Client: How does an antibody hold on to a surface where lysines and acidic side chains lie right beside greasy ones? Burying a charge costs water contacts, yet leaving the greasy parts uncovered wastes them. My target is a bacterial CENP-V/GFA domain-containing protein.

Target sequence: MPNTYSGGCQCGNVRYEATLELDGVIACNCSRCGRLGSLLAFAPAGSFKLLKGDDAQTDYTFNKHIIHHLFCKTCGIESFARGKSPDGQEMVAINVRCLDGVDPDALSVKRVDGKSY

Starting antibody Fv: VH: EVQLVESGGDLVKPGGSLKLSCAASGFESDDSQESWVRQTPDKRLEWVATIITIWGLEYYPDTVKGRFTISRDNAKNTLYLQMSSLKSEDTAMYYCTRTHLEDPEKDDLKFYWGQGTSVTVSS VL: NIMMTQSPSSLAVSAGEKVTMNCKSSQSLLDTETKKNFLAWYQQKPGQSPKLLIYWASTRQSGVPDRFTGSGSGTDFTLTISSVQTEDLAVYYCHQMKGPGRTTFGGGTKLEIK

Structure prediction before any mutation:
């Protein structure tokens, strides 16, 4: 059963709501995720609603898959990213460390090898 | 030539375990969504597991969560389904499937199915 | 969990007739971001694995004859065969793919040719 969470960057300039399940959280070791320490939960884009920060983010892309790493221009936090799944769905990757009221240490986390991509 | 070939189906007793394999050939990309779908004797189709390997995402319905594990060996291009605590209702023909965008800019979506491997759970 | 209901469960027609079969979902399959309905139709002939006919509700897979048409949006979908051929004897399934990695199938419609 998914729940609706609020989240965003550190300074408050980026805020959103996301409906997602936290039983599939991953930690990726790719060059960016490894440096950020991100813990990611994936959801369809239709389950995500950006409330604040349309023009407050920088869009950074690198690699074979078009993943849009969106980070706050002011505080630098990447609280979510956008991409497309192999079955053609627009997806968001939520940095669960940025969700209000969620204890990252209470989550079950799967380590994945993203260095090959 | 694109092919998916399942193997490992067998007759097992309730409570037993079984590991199914799906060998893939002819695919150029590892950016895909791979699933196991079973067809029960009454001809109903039931999804049982999905993996999106590049993101490490695994999905299961409640009916098999905790009993089945999907995994992939990228070097062998082989998909697996590890089944444990098998029940009579797990009796089915098990298919592996693969979905990917052939051309993401054209939204050209491709679906592939294997021919299936038969699992019977019976005393 | 999205439930899929197909109707009728079976039908029999003569070659050349038009057939229509229906699929309903318990939740909308329309994705507001892509504007696509995440619904596919499969054909399973006797002794064969399922084969894709239609994806995104109305997009015909390459090599599928023009007589197969998918339509509908949201929760109500239709597969139409404009002039049934003898080789169309099969069970037809609808398949929802809304949401990451999770899918469900309809119970199928068996088409018989007199």
């Amino acid at each position: 059963m998914p729940n609706t969470y609020s989240g965003g960057c550190q300074c408050g300039n980026v805020r959103y709501e996301a409906t997602l399940e936290l039983d599939g959280v991953i930690a990726c070791n790719c060059s960016r995720c490894g440096r950020l320490g991100s813990l990611l939960a994936f959801a369809p884009a239709g389950s995500f609603k950006l409330l604040k920060g349309d023009d407050a983010q920088t869009d950074y892309t690198f690699n074979k898959h078009i993943i849009h790493h969106l980070f706050c221009k002011t505080c630098g936090i990447e609280s979510f990213a956008r991409g497309k799944s192999p079955d053609g769905q627009e997806m968001v990757a939520i940095n669960v460390r940025c969700l209000d009221g969620v204890d990252p240490d209470a989550l079950s986390v799967k380590r994945v090898d993203g260095k090959s991509y | 030539e694109v092919q998916l070939v399942e193997s490992g189906g067998d007759l097992v007793k309730p409570g037993g375990s079984l590991k199914l394999s799906c060998a893939a050939s002819g695919f150029e990309s590892d950016d895909s969504q791979e699933s196991w779908v079973r067809q029960t004797p009454d001809k109903r189709l039931e999804w049982v597991a999905t993996i999106i390997t590049i993101w490490g995402l695994e999905y299961y319905p409640d009916t098999v969560k905790g009993r089945f594990t999907i995994s992939r060996d990228n070097a062998k291009n082989t998909l697996y389904l590890q089944m444990s605590s098998l029940k009579s209702e797990d009796t089915a023909m098990y298919y592996c499937t693969r979905t990917h965008l052939e051309d993401p800019e054209k939204d050209d979506l491709k679906f592939y199915w294997g021919q299936g491997t038969s699992v019977t759970v019976s005393s | 969990n999205i439930m899929m209901t197909q109707s009728p469960s079976s039908l029999a027609v003569s070659a050349g007739e038009k057939v229509t079969m229906n699929c309903k979902s318990s939740q909308s399959l329309l994705d507001t971001e892509t504007k696509k309905n995440f619904l596919a139709w499969y054909q399973q002939k006797p002794g064969q694995s399922p084969k894709l006919l239609i994806y995104w509700a109305s997009t015909r897979q390459s090599g599928v004859p023009d007589r197969f048409t998918g339509s509908g949006s949201g929760t109500d979908f239709t597969l139409t065969i404009s002039s049934v051929q003898t080789e169309d004897l099969a069970v037809y399934y609808c398949h929802q793919m809304k949401g990451p990695g999770r899918t469900t199938f309809g119970g199928g419609t068996k088409l018989e040719i007199k």

Consultant: It has to suit each patch separately. Every structure and outcome I describe is computed, and none is measured. Numbering is sequential along each chain, with H: for heavy, L: for light and no prefix for the target. The starting antibody surrounds the stretch from Lys84 to Met91, while CDR-H2 also reaches Phe42, Lys110 and Tyr117. Each design is built on the best design so far and compared with it.

Client: What does L:T32I+L:T34S+L:G99N do?

Consultant: The modelled interface deteriorates. Originally L:Thr34 in CDR-L1 rests against Glu90, the L:Gly99 backbone in CDR-L3 hydrogen-bonds to Gln89, and L:Thr32 has no consistent partner. The mutant cannot be placed reliably, so its contacts offer no explanation.

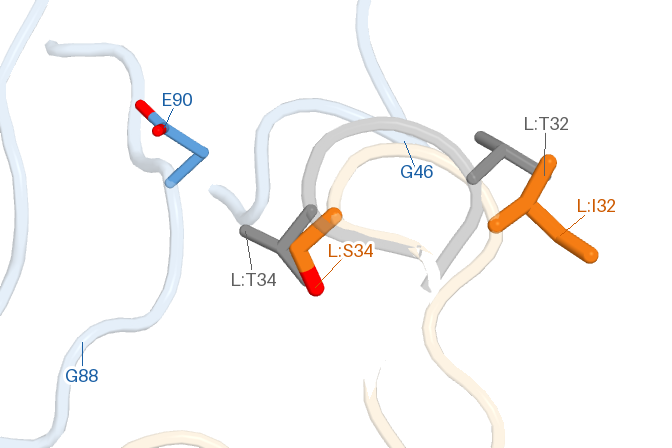
L:T34S and L:T32I near Gly46, Gly88 and Glu90, with old side chains gray, new ones orange and target residues blue. Throughout, dashed lines are the polar contacts of just the one model drawn; the description keeps to bonds found in a majority of the models.

Client: And H:T99M, in CDR-H3?

Consultant: Predicted affinity holds steady. Methionine lies against Asp87 as threonine does, and gains and losses elsewhere seem to cancel. We keep the starting design.

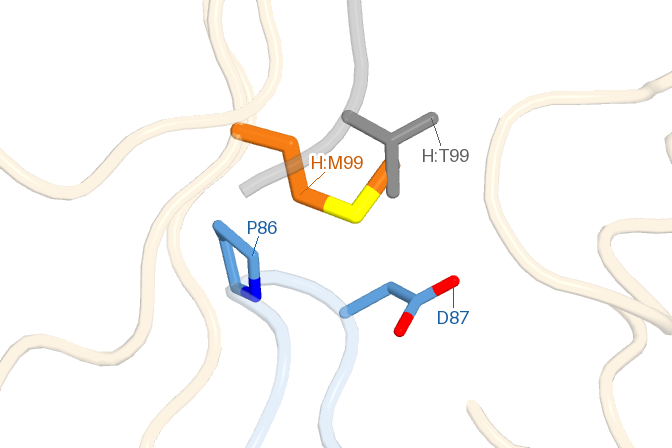
H:T99M beside Pro86 and Asp87.

Client: What about H:D31N+H:S32K+H:L101F?

Consultant: The modelled interface improves, making this the best design so far. In CDR-H1, H:Asp31 only grazes Pro86, whereas asparagine meets Ile66 and Pro86 and hydrogen-bonds to the Lys84 backbone. Position H:32 stays peripheral. In CDR-H3, phenylalanine gives up leucine's Lys84 contact and backbone bond with Pro86, covering Asp87 and Gly88. H:Asp30 also gains a salt bridge to Lys64. A neutral H:31 may settle more easily against nonpolar groups, but no single mutation can take the credit.

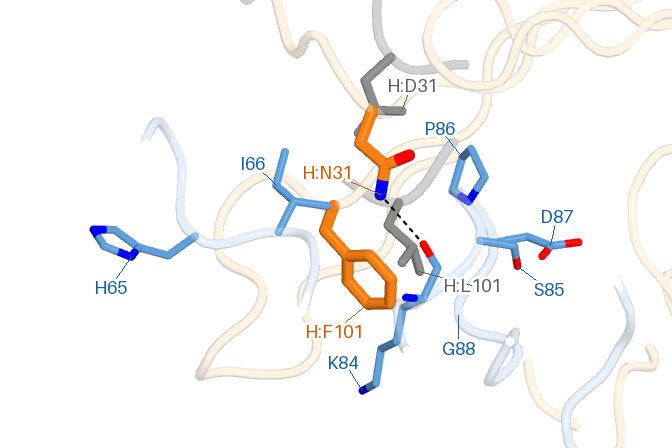
H:L101F and H:D31N with Ile66 and the stretch from Lys84 to Gly88.

Client: How does H:G56L+H:L109V+L:G99K fare?

Consultant: Predicted affinity decreases. In CDR-H2, leucine reaches Val112 and Tyr117, but glycine's backbone bond to Lys110 disappears. The shorter valine in CDR-H3 loses Asp87, and L:Lys99 merely brushes Gln89 where glycine bonds to it. The added nonpolar contact may not repay these losses.

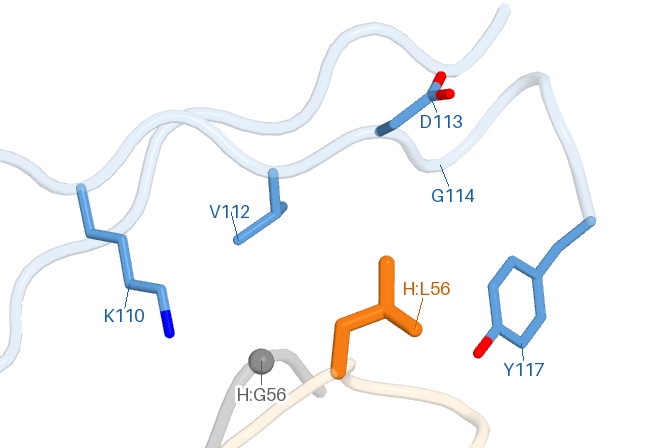
H:G56L near Lys110, Val112 and Tyr117.

Client: Suppose we make H:Q33F.

Consultant: That is expected to help, and we carry it forward. In the best design so far, this CDR-H1 glutamine touches Pro86, while phenylalanine spans Pro86 and Asp87. Aromatic faces sit well against proline rings, which plausibly explains the gain despite some contacts lost elsewhere.

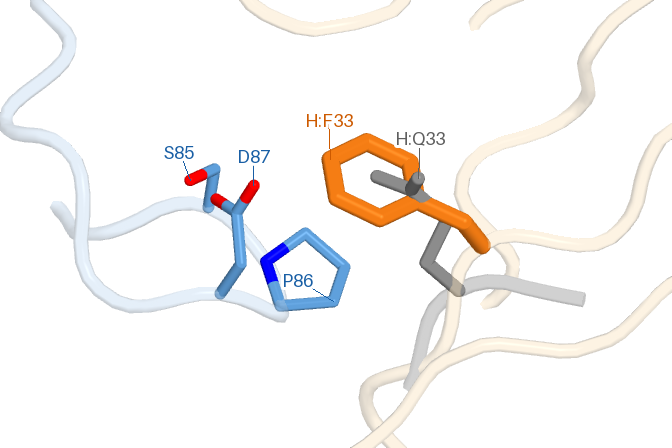
H:Q33F with Ser85, Pro86 and Asp87.

Client: What happens with H:T99I?

Consultant: The prediction is essentially unchanged, so threonine stays. Both residues now only skim Pro86. Together with the methionine result, this suggests that extra hydrophobic bulk has little to work on here.

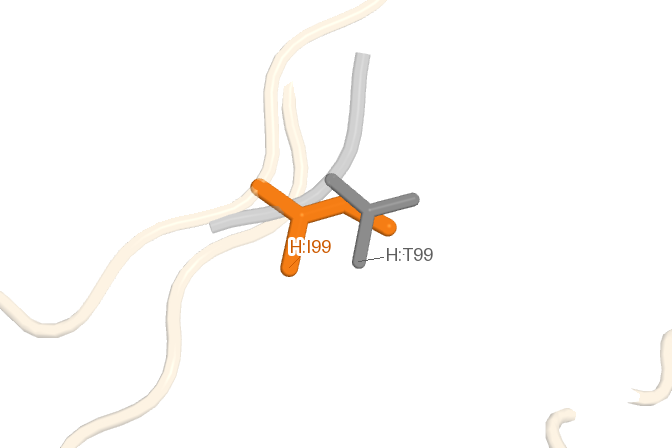
H:T99I, with no target residue near enough to be drawn.

Client: And H:L57I, in CDR-H2?

Consultant: It is expected neither to help nor to hurt. Either isomer leans on Phe42, as suits a nonpolar side chain. H:Ile52 gains Met91, while H:Trp55 loses Lys84 and Ser85 and H:Gly56 loses its Lys110 bond. Leucine stays.

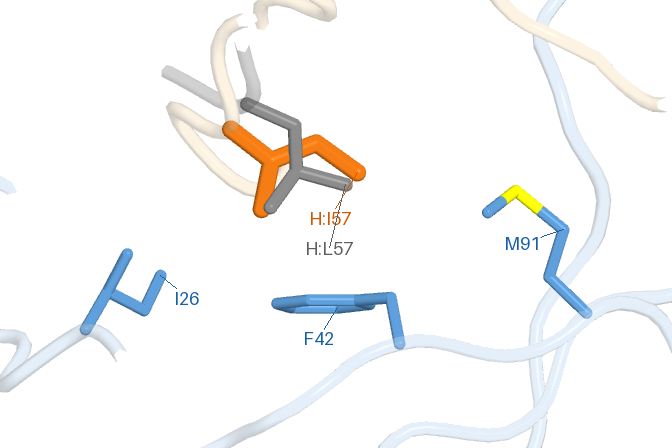
H:L57I with Ile26, Phe42 and Met91.

Client: What comes of H:D30F?

Consultant: Predicted affinity stays level. This CDR-H1 position trades its Lys64 salt bridge for ring contacts with Lys64, Ile66 and Tyr117. Lysine has a hydrocarbon stem as well as a charged tip, so the two arrangements may be worth about the same. We retain aspartate.

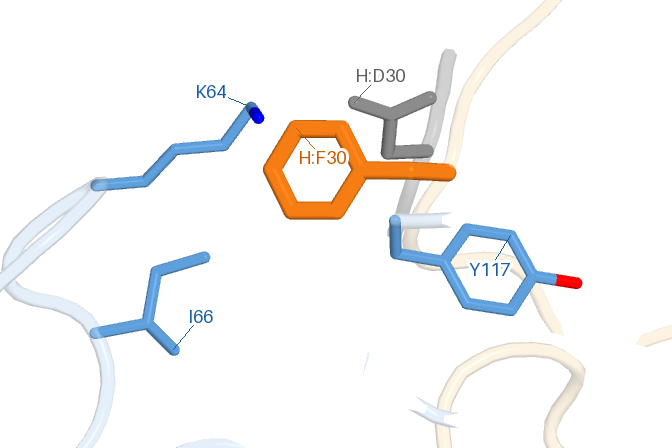
H:D30F among Lys64, Ile66 and Tyr117.

Client: How about H:D30Q+L:M97R+L:G99S?

Consultant: The combination is expected to hurt. Glutamine gives up the Lys64 salt bridge and hardly reaches Lys64 or Tyr117. In CDR-L3, arginine pairs with Asp87, but the backbone bonds from L:97 and L:99 to Gln89 vanish, and one forms from L:Lys98. The H:Gly56 bond to Lys110 also goes. The new charge pair apparently cannot offset all that.

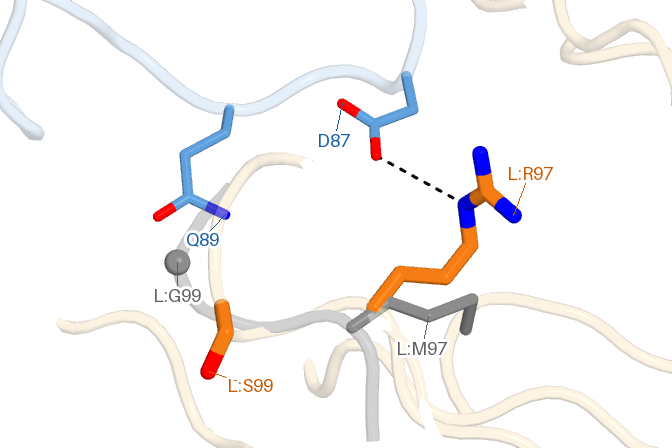
L:M97R and L:G99S near Asp87 and Gln89.

Client: What does L:G99V do alone?

Consultant: The modelled interface is about as good as before. Valine has no lasting hold on the target, but the L:Lys98 backbone takes over the bond to Gln89. We keep glycine, though it seems replaceable, so the earlier setbacks cannot simply be blamed on losing it.

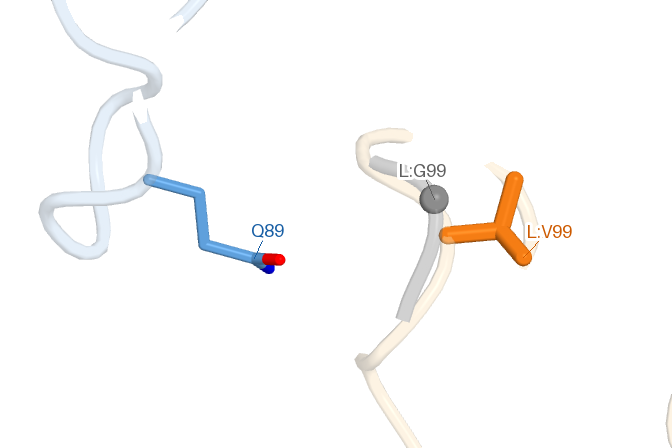
L:G99V near Gln89.

Client: And H:N31W+H:L109K+L:K98Q?

Consultant: Predicted affinity decreases sharply. H:Asn31 by now rests mainly on Pro86, while tryptophan covers Ile66, Lys84, Ser85 and Pro86 and bonds to the Lys84 backbone. H:Trp55 loses Gly83, Lys84 and Ser85. H:Lys109 largely surrenders leucine's Asp87 contact without forming a salt bridge, and L:98 remains marginal. Burying a lysine unpaired could be costly, but the contacts do not identify the cause.

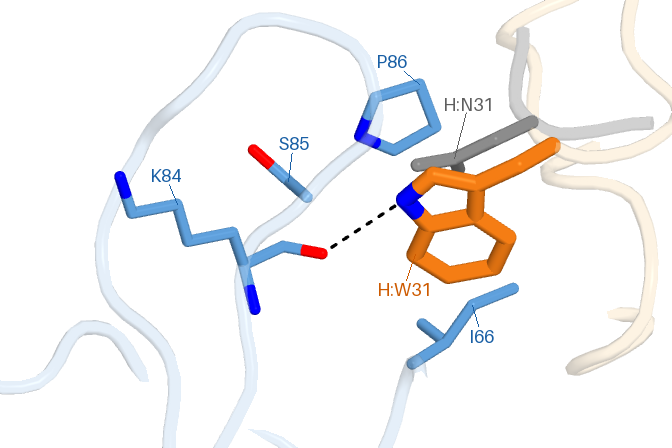
H:N31W with Ile66, Lys84, Ser85 and Pro86.

Client: What about H:I52V, in CDR-H2?

Consultant: No real change is predicted. Valine still reaches Pro86, so the extra carbon seems dispensable. H:Trp55 exchanges Gly83, Lys84 and Ser85 for Ile26 and Cys28. We stay with isoleucine.

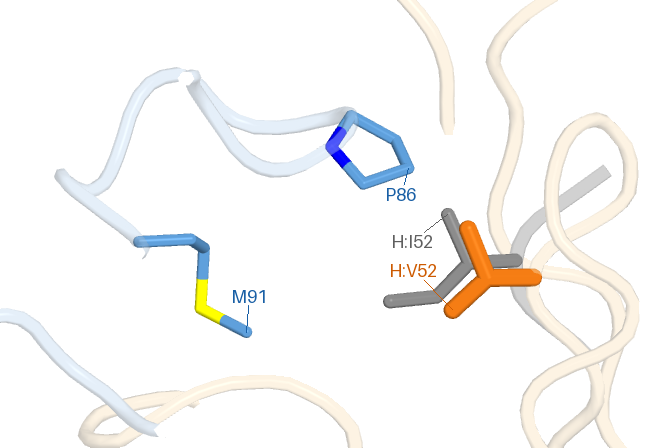
H:I52V with Pro86 and Met91.

Client: What follows from H:F33A?

Consultant: The modelled interface deteriorates. Alanine keeps Pro86 but loses Asp87, and L:Pro100 comes off Ser85. A methyl group probably covers too little of the loop that the ring spans.

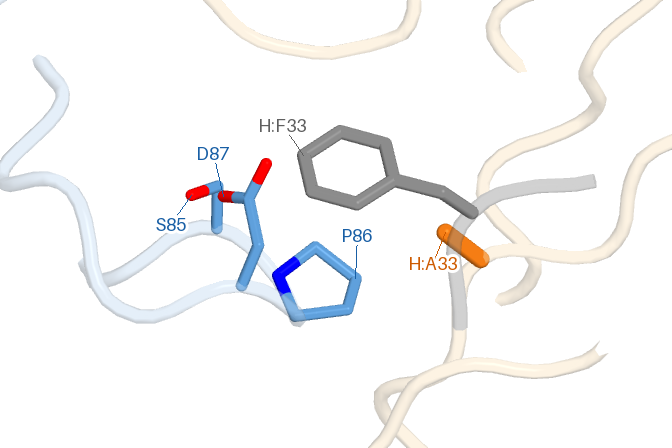
H:F33A beside Ser85, Pro86 and Asp87.

Client: And H:D30M?

Consultant: Predicted affinity scarcely moves, and aspartate remains. Methionine replaces the salt bridge with nonpolar contact against Lys64 and Tyr117, much as phenylalanine does. This position appears to accept either chemistry.

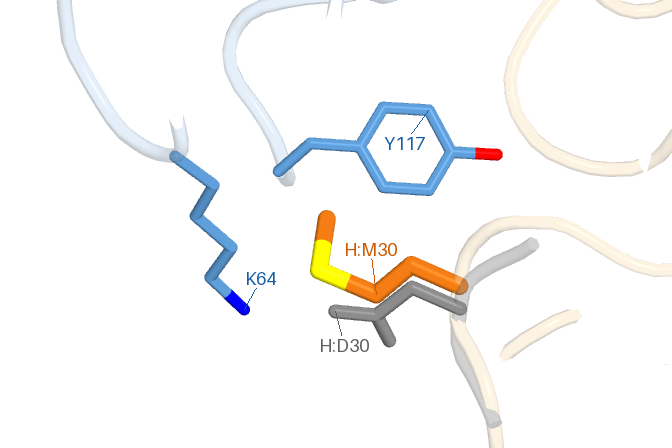
H:D30M with Lys64 and Tyr117.

Client: How does H:F33D turn out?

Consultant: It is expected to hurt badly. Aspartate still touches Pro86, but puts a negative charge beside Asp87, from which H:Phe101 and L:Phe38 both withdraw. Repulsion on top of losing the ring would explain why this fares worse than alanine.

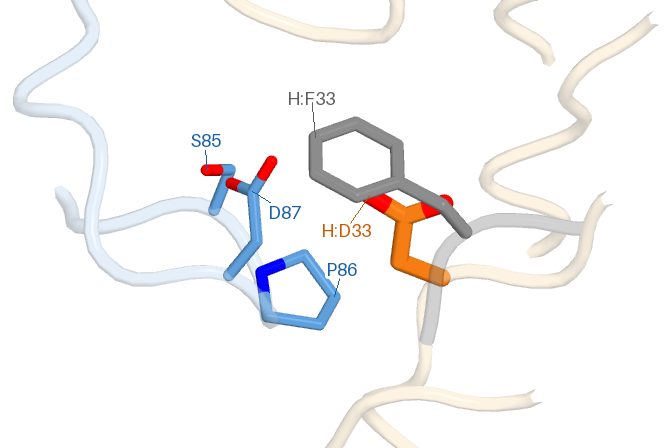
H:F33D next to Ser85, Pro86 and Asp87.

Client: What does H:N31Y do?

Consultant: Predicted affinity increases, and this becomes the best design so far. Tyrosine extends asparagine's Pro86 contact across Ile66, Lys84 and Ser85 and bonds to the Lys84 backbone, while H:Trp55 leaves Gly83, Lys84 and Ser85. A ring with a hydrogen-bond donor seems to suit this mixed patch. Tryptophan makes the same contacts, so that design's decline may stem from its greater bulk or its companion mutations.

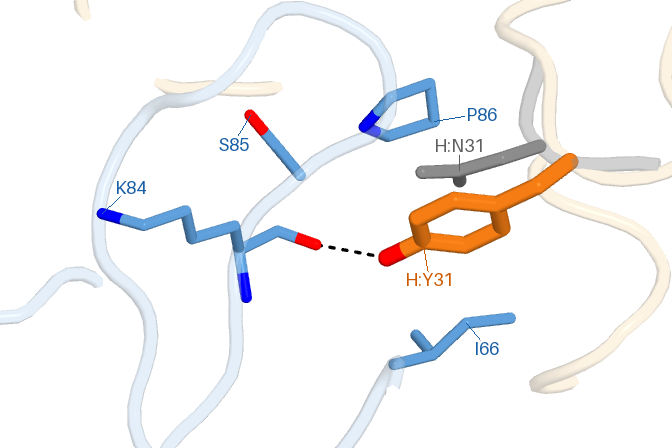
H:N31Y with Ile66, Lys84, Ser85 and Pro86.

Client: And L:E33Y, in CDR-L1?

Consultant: The modelled interface deteriorates markedly, so glutamate stays. It sits close to Glu90 despite their like charges, whereas tyrosine touches Ala45 and Glu90 and hydrogen-bonds to Arg82. That looks attractive locally, but H:Phe33 loses Ser85, and H:Phe101 and L:Phe38 lose Asp87. The ring may shift the antibody away from more valuable contacts, even though H:Trp55 gains some.

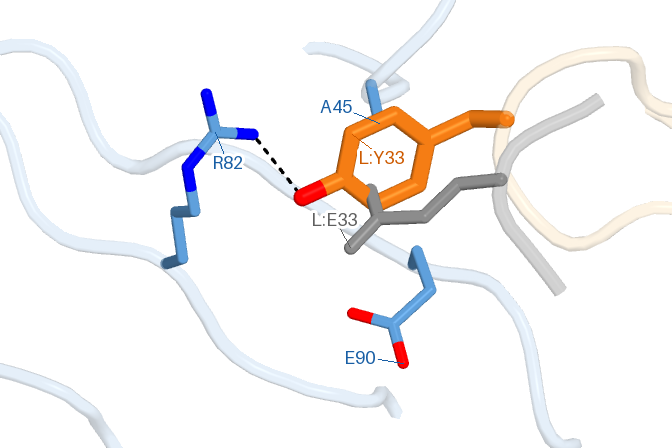
L:E33Y near Ala45, Arg82 and Glu90, with the old binder laid onto the new pose.

Client: Which design comes out best overall?

Consultant: The one carrying H:D31Y+H:S32K+H:Q33F+H:L101F, with the light chain unchanged. Its predicted affinity is far above the starting design's, though the modelled interface carries only moderate confidence.

Final antibody Fv: VH: EVQLVESGGDLVKPGGSLKLSCAASGFESDYKFESWVRQTPDKRLEWVATIITIWGLEYYPDTVKGRFTISRDNAKNTLYLQMSSLKSEDTAMYYCTRTHFEDPEKDDLKFYWGQGTSVTVSS VL: NIMMTQSPSSLAVSAGEKVTMNCKSSQSLLDTETKKNFLAWYQQKPGQSPKLLIYWASTRQSGVPDRFTGSGSGTDFTLTISSVQTEDLAVYYCHQMKGPGRTTFGGGTKLEIK

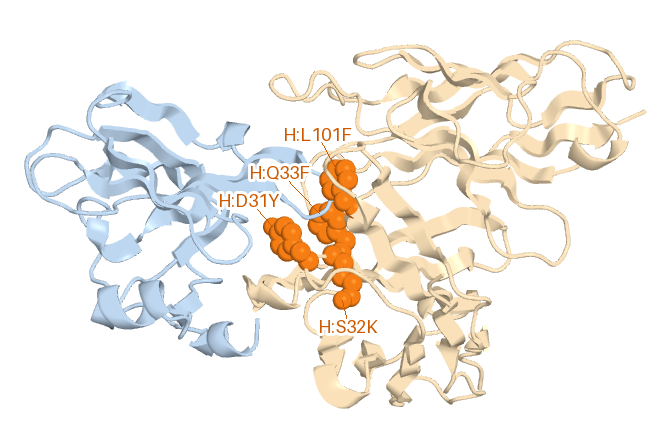
The whole final complex, with the target pale blue, the binder pale orange and side chains that differ from the start as orange spheres.

Client: So what does this target want from a binder?

Consultant: The predictions favor aromatic cover from Lys84 to Asp87. The firmest evidence is for tyrosine at H:31, which also bonds to the backbone, and phenylalanine at H:33, across Pro86 and Asp87. H:Phe101, H:Leu109 and L:Phe38 join them around Asp87, though none is tested alone. Nonpolar H:Trp55 and H:Leu57 cover Phe42, H:Gly56 and H:Glu58 give Lys110 polar partners, and the CDR-L3 backbone holds Gln89.

There is latitude at H:30, which takes an acid or a sizeable nonpolar side chain, and for the nonpolar swaps tried at H:52, H:57, H:99 and L:99. The predictions argue against a tiny or, especially, an acidic residue at H:33, and against tyrosine at L:33, whose new contacts come with a looser hold on the Asp87 loop.